# Shaping a nanobody against a bacterial cytoplasmic protein

The target is a cytoplasmic protein from Gammaproteobacteria, or possibly one domain of it.

Target sequence: MTSKISEIYRYSSQHRTLLQQSERCGCFYCLETFAYSEIEDWCDNEQTAICPYCGIDAVLGSAAVEEFSPELLQAMQAVYFG

Starting nanobody (VHH): EVQLVESGGGLVQTGDSLRLSCAASGSTSGISIMAWFRQAPGKQRELVARVTRDGNTRYADFAKVRFTISRDTAKQTVYLQMSSLRPEDTAVYYCAVFTSKGPYWGQGTQVTVSS

The site combines the target's loops, including the stretch from Ile50 to Asp57, with helical residues Tyr9, Tyr80 and Phe81. Numbering runs sequentially along each chain, without an antibody scheme. Every structure and binding verdict here comes from computation, not measurement.

Each mutant is built from, and compared with, the best design so far: the incumbent. Swaps are always in the nanobody.

## 1. Ser100Phe

Q: The starting design has no reliable pose, so CDR3's Ser100 has no assignable contacts. How does Ser100Phe fare?

A: It is predicted to impair binding. The pose remains uncertain, leaving no contacts to explain why.

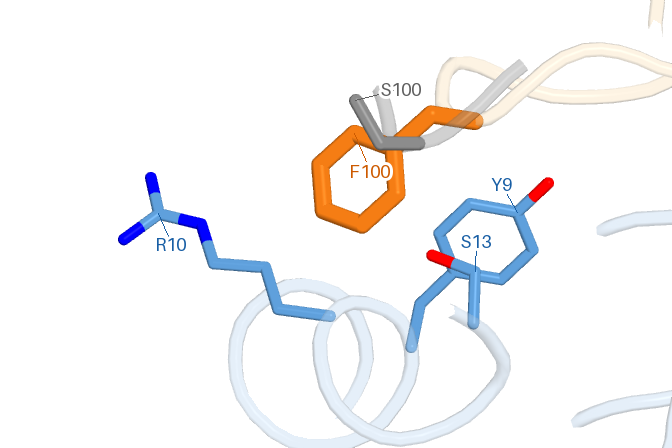
Ser100Phe near target Tyr9, Arg10 and Ser13, with the old side chain gray, the new one orange and target residues blue. Dashes in these pictures mark polar contacts in a single prediction; the text follows the consensus of the predictions, so the two can differ.

## 2. Ser32Arg

Q: Ser32, in CDR1, likewise has no assignable partners. What does Ser32Arg do?

A: It is predicted to improve binding greatly, and this mutant becomes the incumbent. Arg32 forms salt bridges with target Asp44 and Asp57 and packs against Cys43, Asp44 and Thr48. A long, positive side chain probably anchors the nanobody between the two acids.

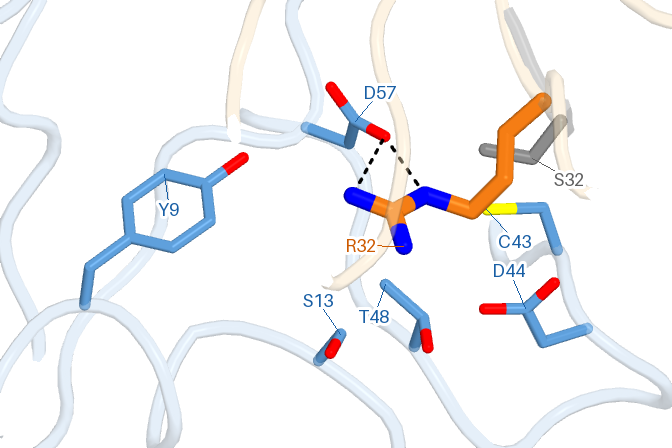
Ser32Arg with target Cys43, Asp44, Thr48 and Asp57.

## 3. Phe98Glu

Q: CDR3's Phe98 rests against target Ile56, Asp57 and Phe81. What follows from Phe98Glu?

A: Predicted binding is severely impaired, and no dependable pose remains. A negative charge is probably unwelcome beside the target's Asp57 and its nonpolar neighbours.

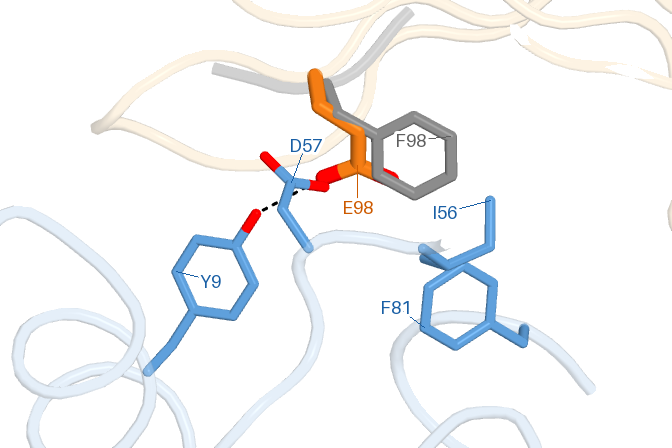
Phe98Glu with target Ile56, Asp57 and Phe81.

## 4. Gly102Ala

Q: Gly102, in CDR3, only grazes target Tyr9. What is the effect of Gly102Ala?

A: The swap is predicted to impair binding. Alanine makes the same faint contact, so the contacts offer no explanation. The loop may need glycine's backbone freedom.

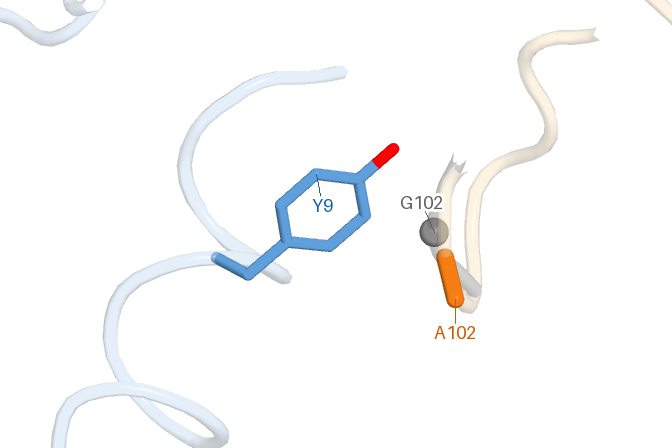
Gly102Ala beside target Tyr9.

## 5. Pro103Ile

Q: CDR3's Pro103 lies against target Tyr9 and Tyr80. How does Pro103Ile compare?

A: This mutant is predicted to improve binding and takes over as incumbent. Ile103 keeps both contacts and also reaches target Phe81. Its branched hydrocarbon side chain likely fills this aromatic patch more fully.

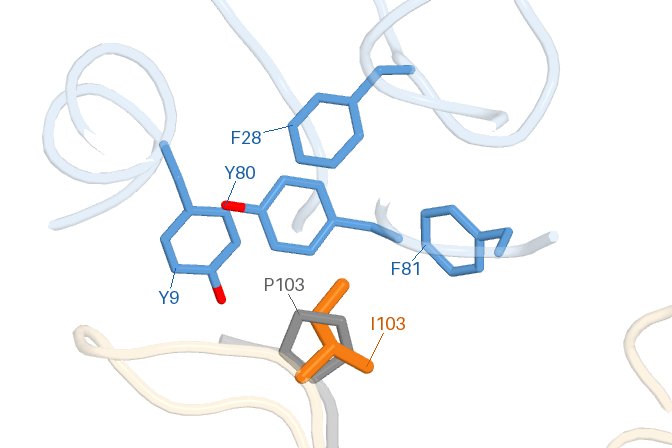
Pro103Ile among target Tyr9, Phe28, Tyr80 and Phe81.

## 6. Thr99Ile

Q: Thr99, in CDR3, hydrogen-bonds through its backbone to target Tyr9. What happens with Thr99Ile?

A: It is predicted to impair binding sharply. The backbone bond survives, so the contacts leave the loss unexplained. Threonine's hydroxyl or smaller size might help the loop hold its shape.

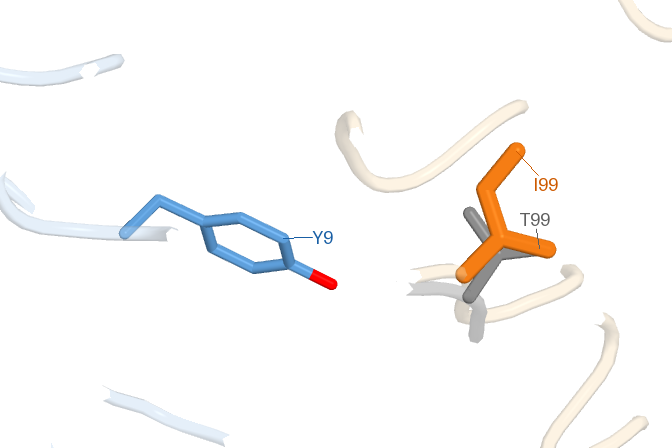
Thr99Ile beside target Tyr9.

## 7. Arg58Tyr

Q: CDR2's Arg58 hydrogen-bonds to the backbone of target Tyr53 and packs against Cys54 and Gly55. How does Arg58Tyr fare?

A: Binding is predicted to be much impaired. Tyrosine retains these contacts, so they do not account for the result. Arginine's charge and flexibility may better suit the loop's backbone carbonyls.

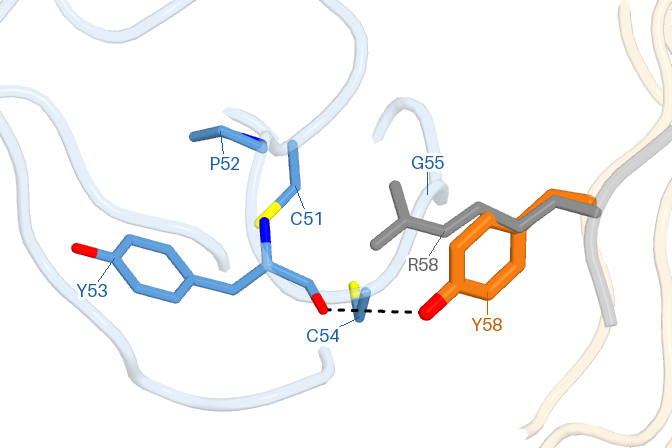
Arg58Tyr along the target loop from Cys51 to Gly55.

## 8. Arg50His

Q: Arg50, also in CDR2, hydrogen-bonds to the backbone of target Gly55. What does Arg50His bring?

A: The swap is predicted to impair binding heavily. Histidine keeps that bond, but the nanobody's Arg58 leaves target Tyr53 and Cys54 and gains a salt bridge with Asp41. Arg50 may help hold its neighbour on the loop, a placement the new bridge apparently cannot replace.

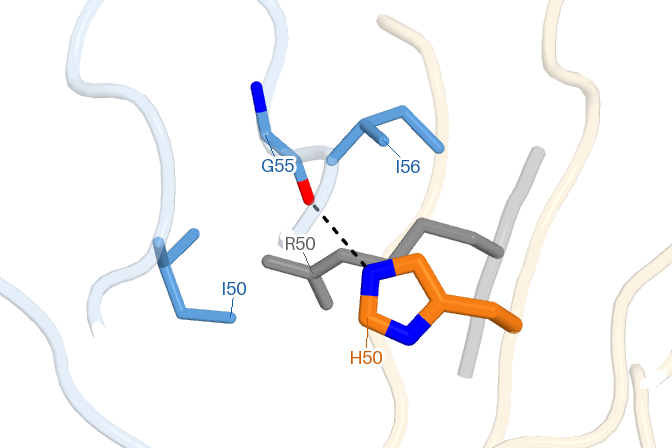
Arg50His with target Ile50, Gly55 and Ile56.

## 9. Ile33Pro + Thr52Ile

Q: CDR1's Ile33 packs against target Asp57, while CDR2's Thr52 skims target Ile50. What comes of Ile33Pro + Thr52Ile?

A: Together they are predicted to impair binding. The nanobody docks differently, with Pro33 against target Cys54, Gly55 and Ile56, and Ile52 against Cys54. The new arrangement presumably fits less well, but neither swap can be blamed individually.

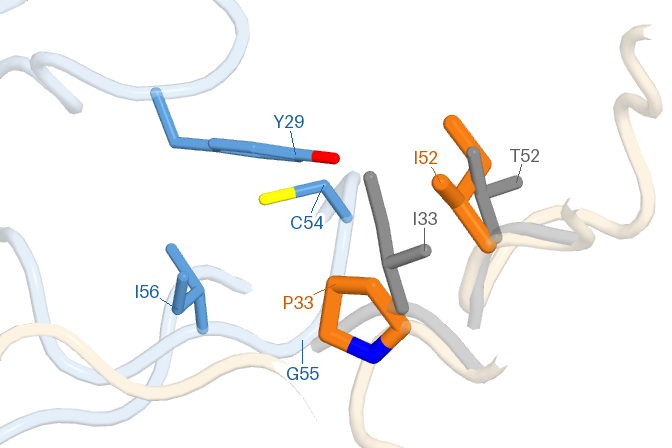
Ile33Pro + Thr52Ile with target Tyr29, Cys54, Gly55 and Ile56.

## 10. Lys101Leu + Ile103Trp

Q: In CDR3, Lys101 brushes target Tyr9, and Ile103 sits against Tyr9, Tyr80 and Phe81. How does Lys101Leu + Ile103Trp compare?

A: The pair is predicted to impair binding drastically, and the complex loses its reliable pose. Tryptophan may be too bulky for the patch, although replacing the lysine could also be responsible.

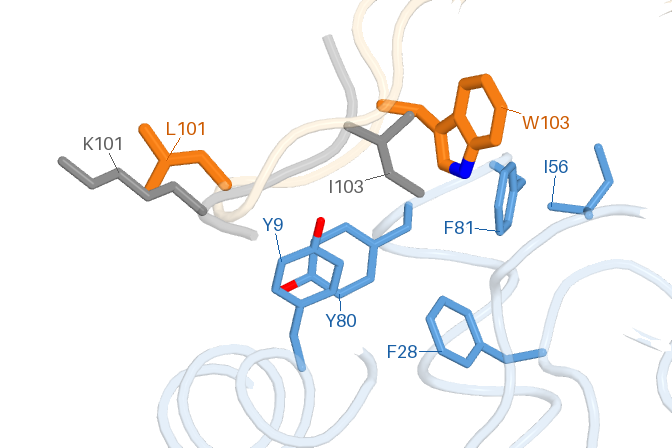
Lys101Leu + Ile103Trp with target Tyr9, Phe28, Ile56, Tyr80 and Phe81.

## 11. Ile33Leu + Gly102Pro

Q: Ile33 contacts target Asp57, and in this incumbent Gly102 makes a backbone hydrogen bond to target Tyr9. What does Ile33Leu + Gly102Pro do?

A: Predicted binding is greatly impaired. Leu33 only brushes target Gly55, Ile56 and Asp57, and both Pro102 and Thr99 lack the backbone bonds previously made to Tyr9. Proline, rigid and without a backbone NH, plausibly distorts CDR3, though this mutant does not isolate its effect.

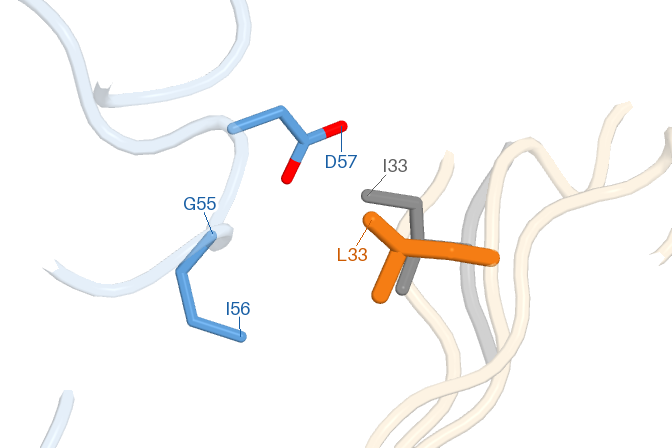
Ile33Leu with target Gly55, Ile56 and Asp57.

## 12. Arg58Ser + Ser100Val

Q: Arg58 holds target Tyr53, Cys54 and Gly55, while Ser100 lightly touches Tyr9 and Ser13. What follows from Arg58Ser + Ser100Val?

A: These swaps are predicted to impair binding severely. Ser58 merely grazes target Gly55 and Val100 skims Tyr9 and Arg10, while the nanobody's Arg32 gains contact with Ser13. Losing arginine's grip on the loop is a likely cause, but the valine may contribute.

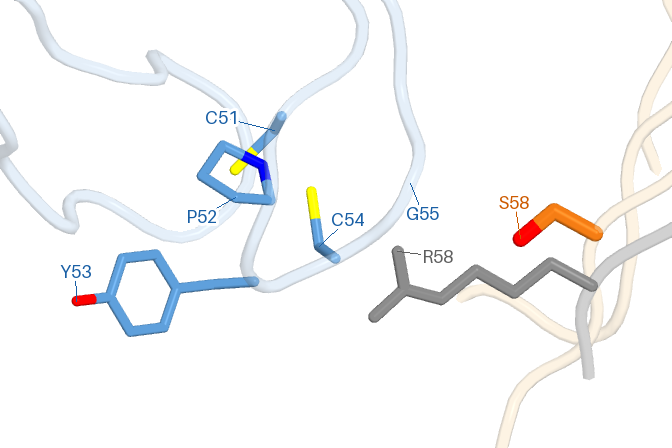
Arg58Ser along the target loop from Cys51 to Gly55.

## 13. Phe98Tyr

Q: Phe98 still packs against target Ile56, Asp57 and Phe81. What is the effect of Phe98Tyr?

A: Adding this one hydroxyl is predicted to impair binding greatly, and no trustworthy pose emerges. Perhaps there is no room for a polar group at the ring's far end.

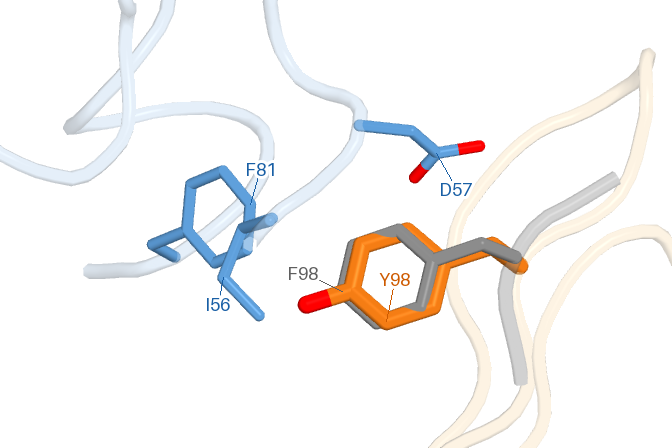
Phe98Tyr with target Ile56, Asp57 and Phe81.

## 14. Ile33Val + Arg50Trp

Q: Ile33 leans on target Asp57, and Arg50 bonds to the backbone of Gly55. How does Ile33Val + Arg50Trp fare?

A: The combination is predicted to impair binding markedly. Val33 scarcely reaches target Asp57, while Trp50 keeps the Gly55 bond and packs against Ile50 and Gly55. The nanobody's Arg58 again trades target Tyr53 for Asp41, and its Phe37 and Leu47 lose their packing against Phe81 and Tyr29, respectively.

New contacts from Arg32 to target Ser13 and from Arg45 to target Tyr29 do not compensate. The resemblance to Arg50His suggests that losing Arg50 unsettles the interface, though Val33 may share the blame.

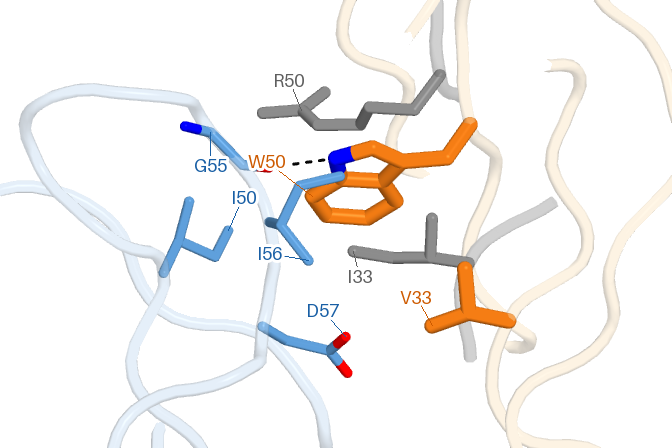
Ile33Val + Arg50Trp with target Ile50, Gly55, Ile56 and Asp57.

## 15. Ile33Leu + Phe98Thr

Q: Ile33 and Phe98 both touch target Asp57, and Phe98 also meets Ile56 and Phe81. What happens with Ile33Leu + Phe98Thr?

A: The pair is predicted to improve binding, making this mutant the incumbent. Leu33 packs against target Ile56 and Asp57, while Thr98 touches and hydrogen-bonds to Asp57. Threonine may satisfy the acid while leucine takes over contact with Ile56, but neither swap is tested alone.

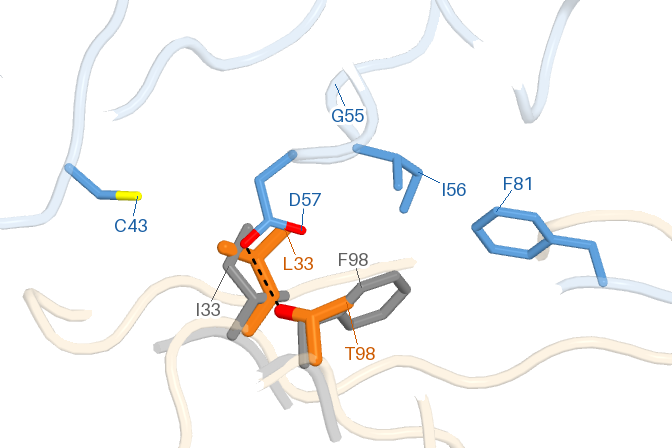
Ile33Leu + Phe98Thr with target Cys43, Gly55, Ile56, Asp57 and Phe81.

## 16. Gly102Ile

Q: Gly102 bonds through its backbone to target Tyr9. What does Gly102Ile do?

A: It is predicted to impair binding sharply, leaving the pose uncertain. Alongside the alanine and proline mutants, this suggests the loop needs glycine's flexibility or minimal size here.

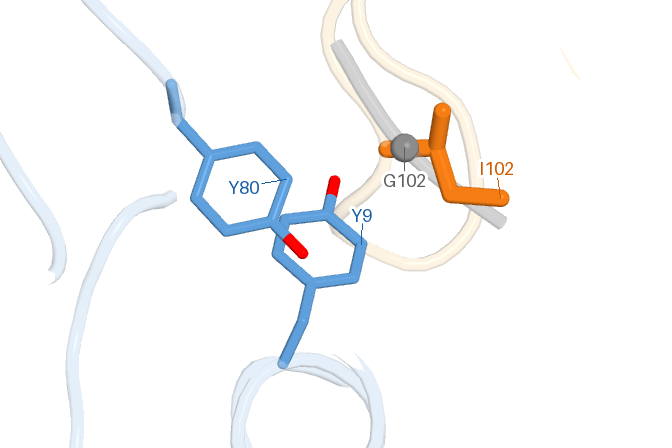
Gly102Ile near target Tyr9 and Tyr80.

## The best design

Mutant 15 is the overall best, carrying Ser32Arg + Ile33Leu + Phe98Thr + Pro103Ile. It has a confidently modelled interface and is predicted to bind far better than the start.

Final sequence: EVQLVESGGGLVQTGDSLRLSCAASGSTSGIRLMAWFRQAPGKQRELVARVTRDGNTRYADFAKVRFTISRDTAKQTVYLQMSSLRPEDTAVYYCAVTTSKGIYWGQGTQVTVSS

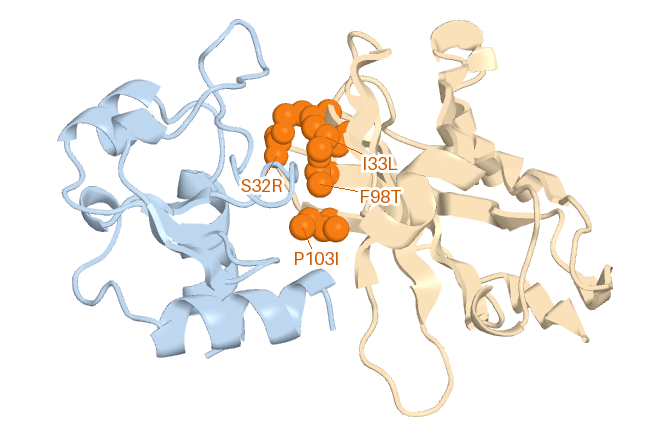
The whole final complex, with the target pale blue, the nanobody pale orange and side chains that differ from the start as orange spheres.

## What this target wants

Around the target's Asp44 and Asp57, the predictions favor a long, positive side chain at nanobody position 32, where arginine gives the largest step forward. Nearby, they favor nonpolar Leu33 paired with small, hydrogen-bonding Thr98.

Along the target loop from Pro52 to Ile56, they favor keeping Arg50 and Arg58, which bond to its backbone. At the aromatic patch of Tyr9, Tyr80 and Phe81, they favor a medium-sized hydrophobic residue such as Ile103, with Thr99 and Gly102 retained for backbone bonds to Tyr9.

The nanobody's framework also contributes, although these positions are never swapped. Phe37 packs against target Tyr29 and Phe81, Leu47 against Tyr29 and Ile56, and Trp105 against Phe81.

The predictions argue against glutamate or tyrosine at 98, isoleucine at 99, replacing Arg50 or Arg58, and adding a side chain at 102. Tryptophan at 103 is also suspect, though it appears only alongside another swap.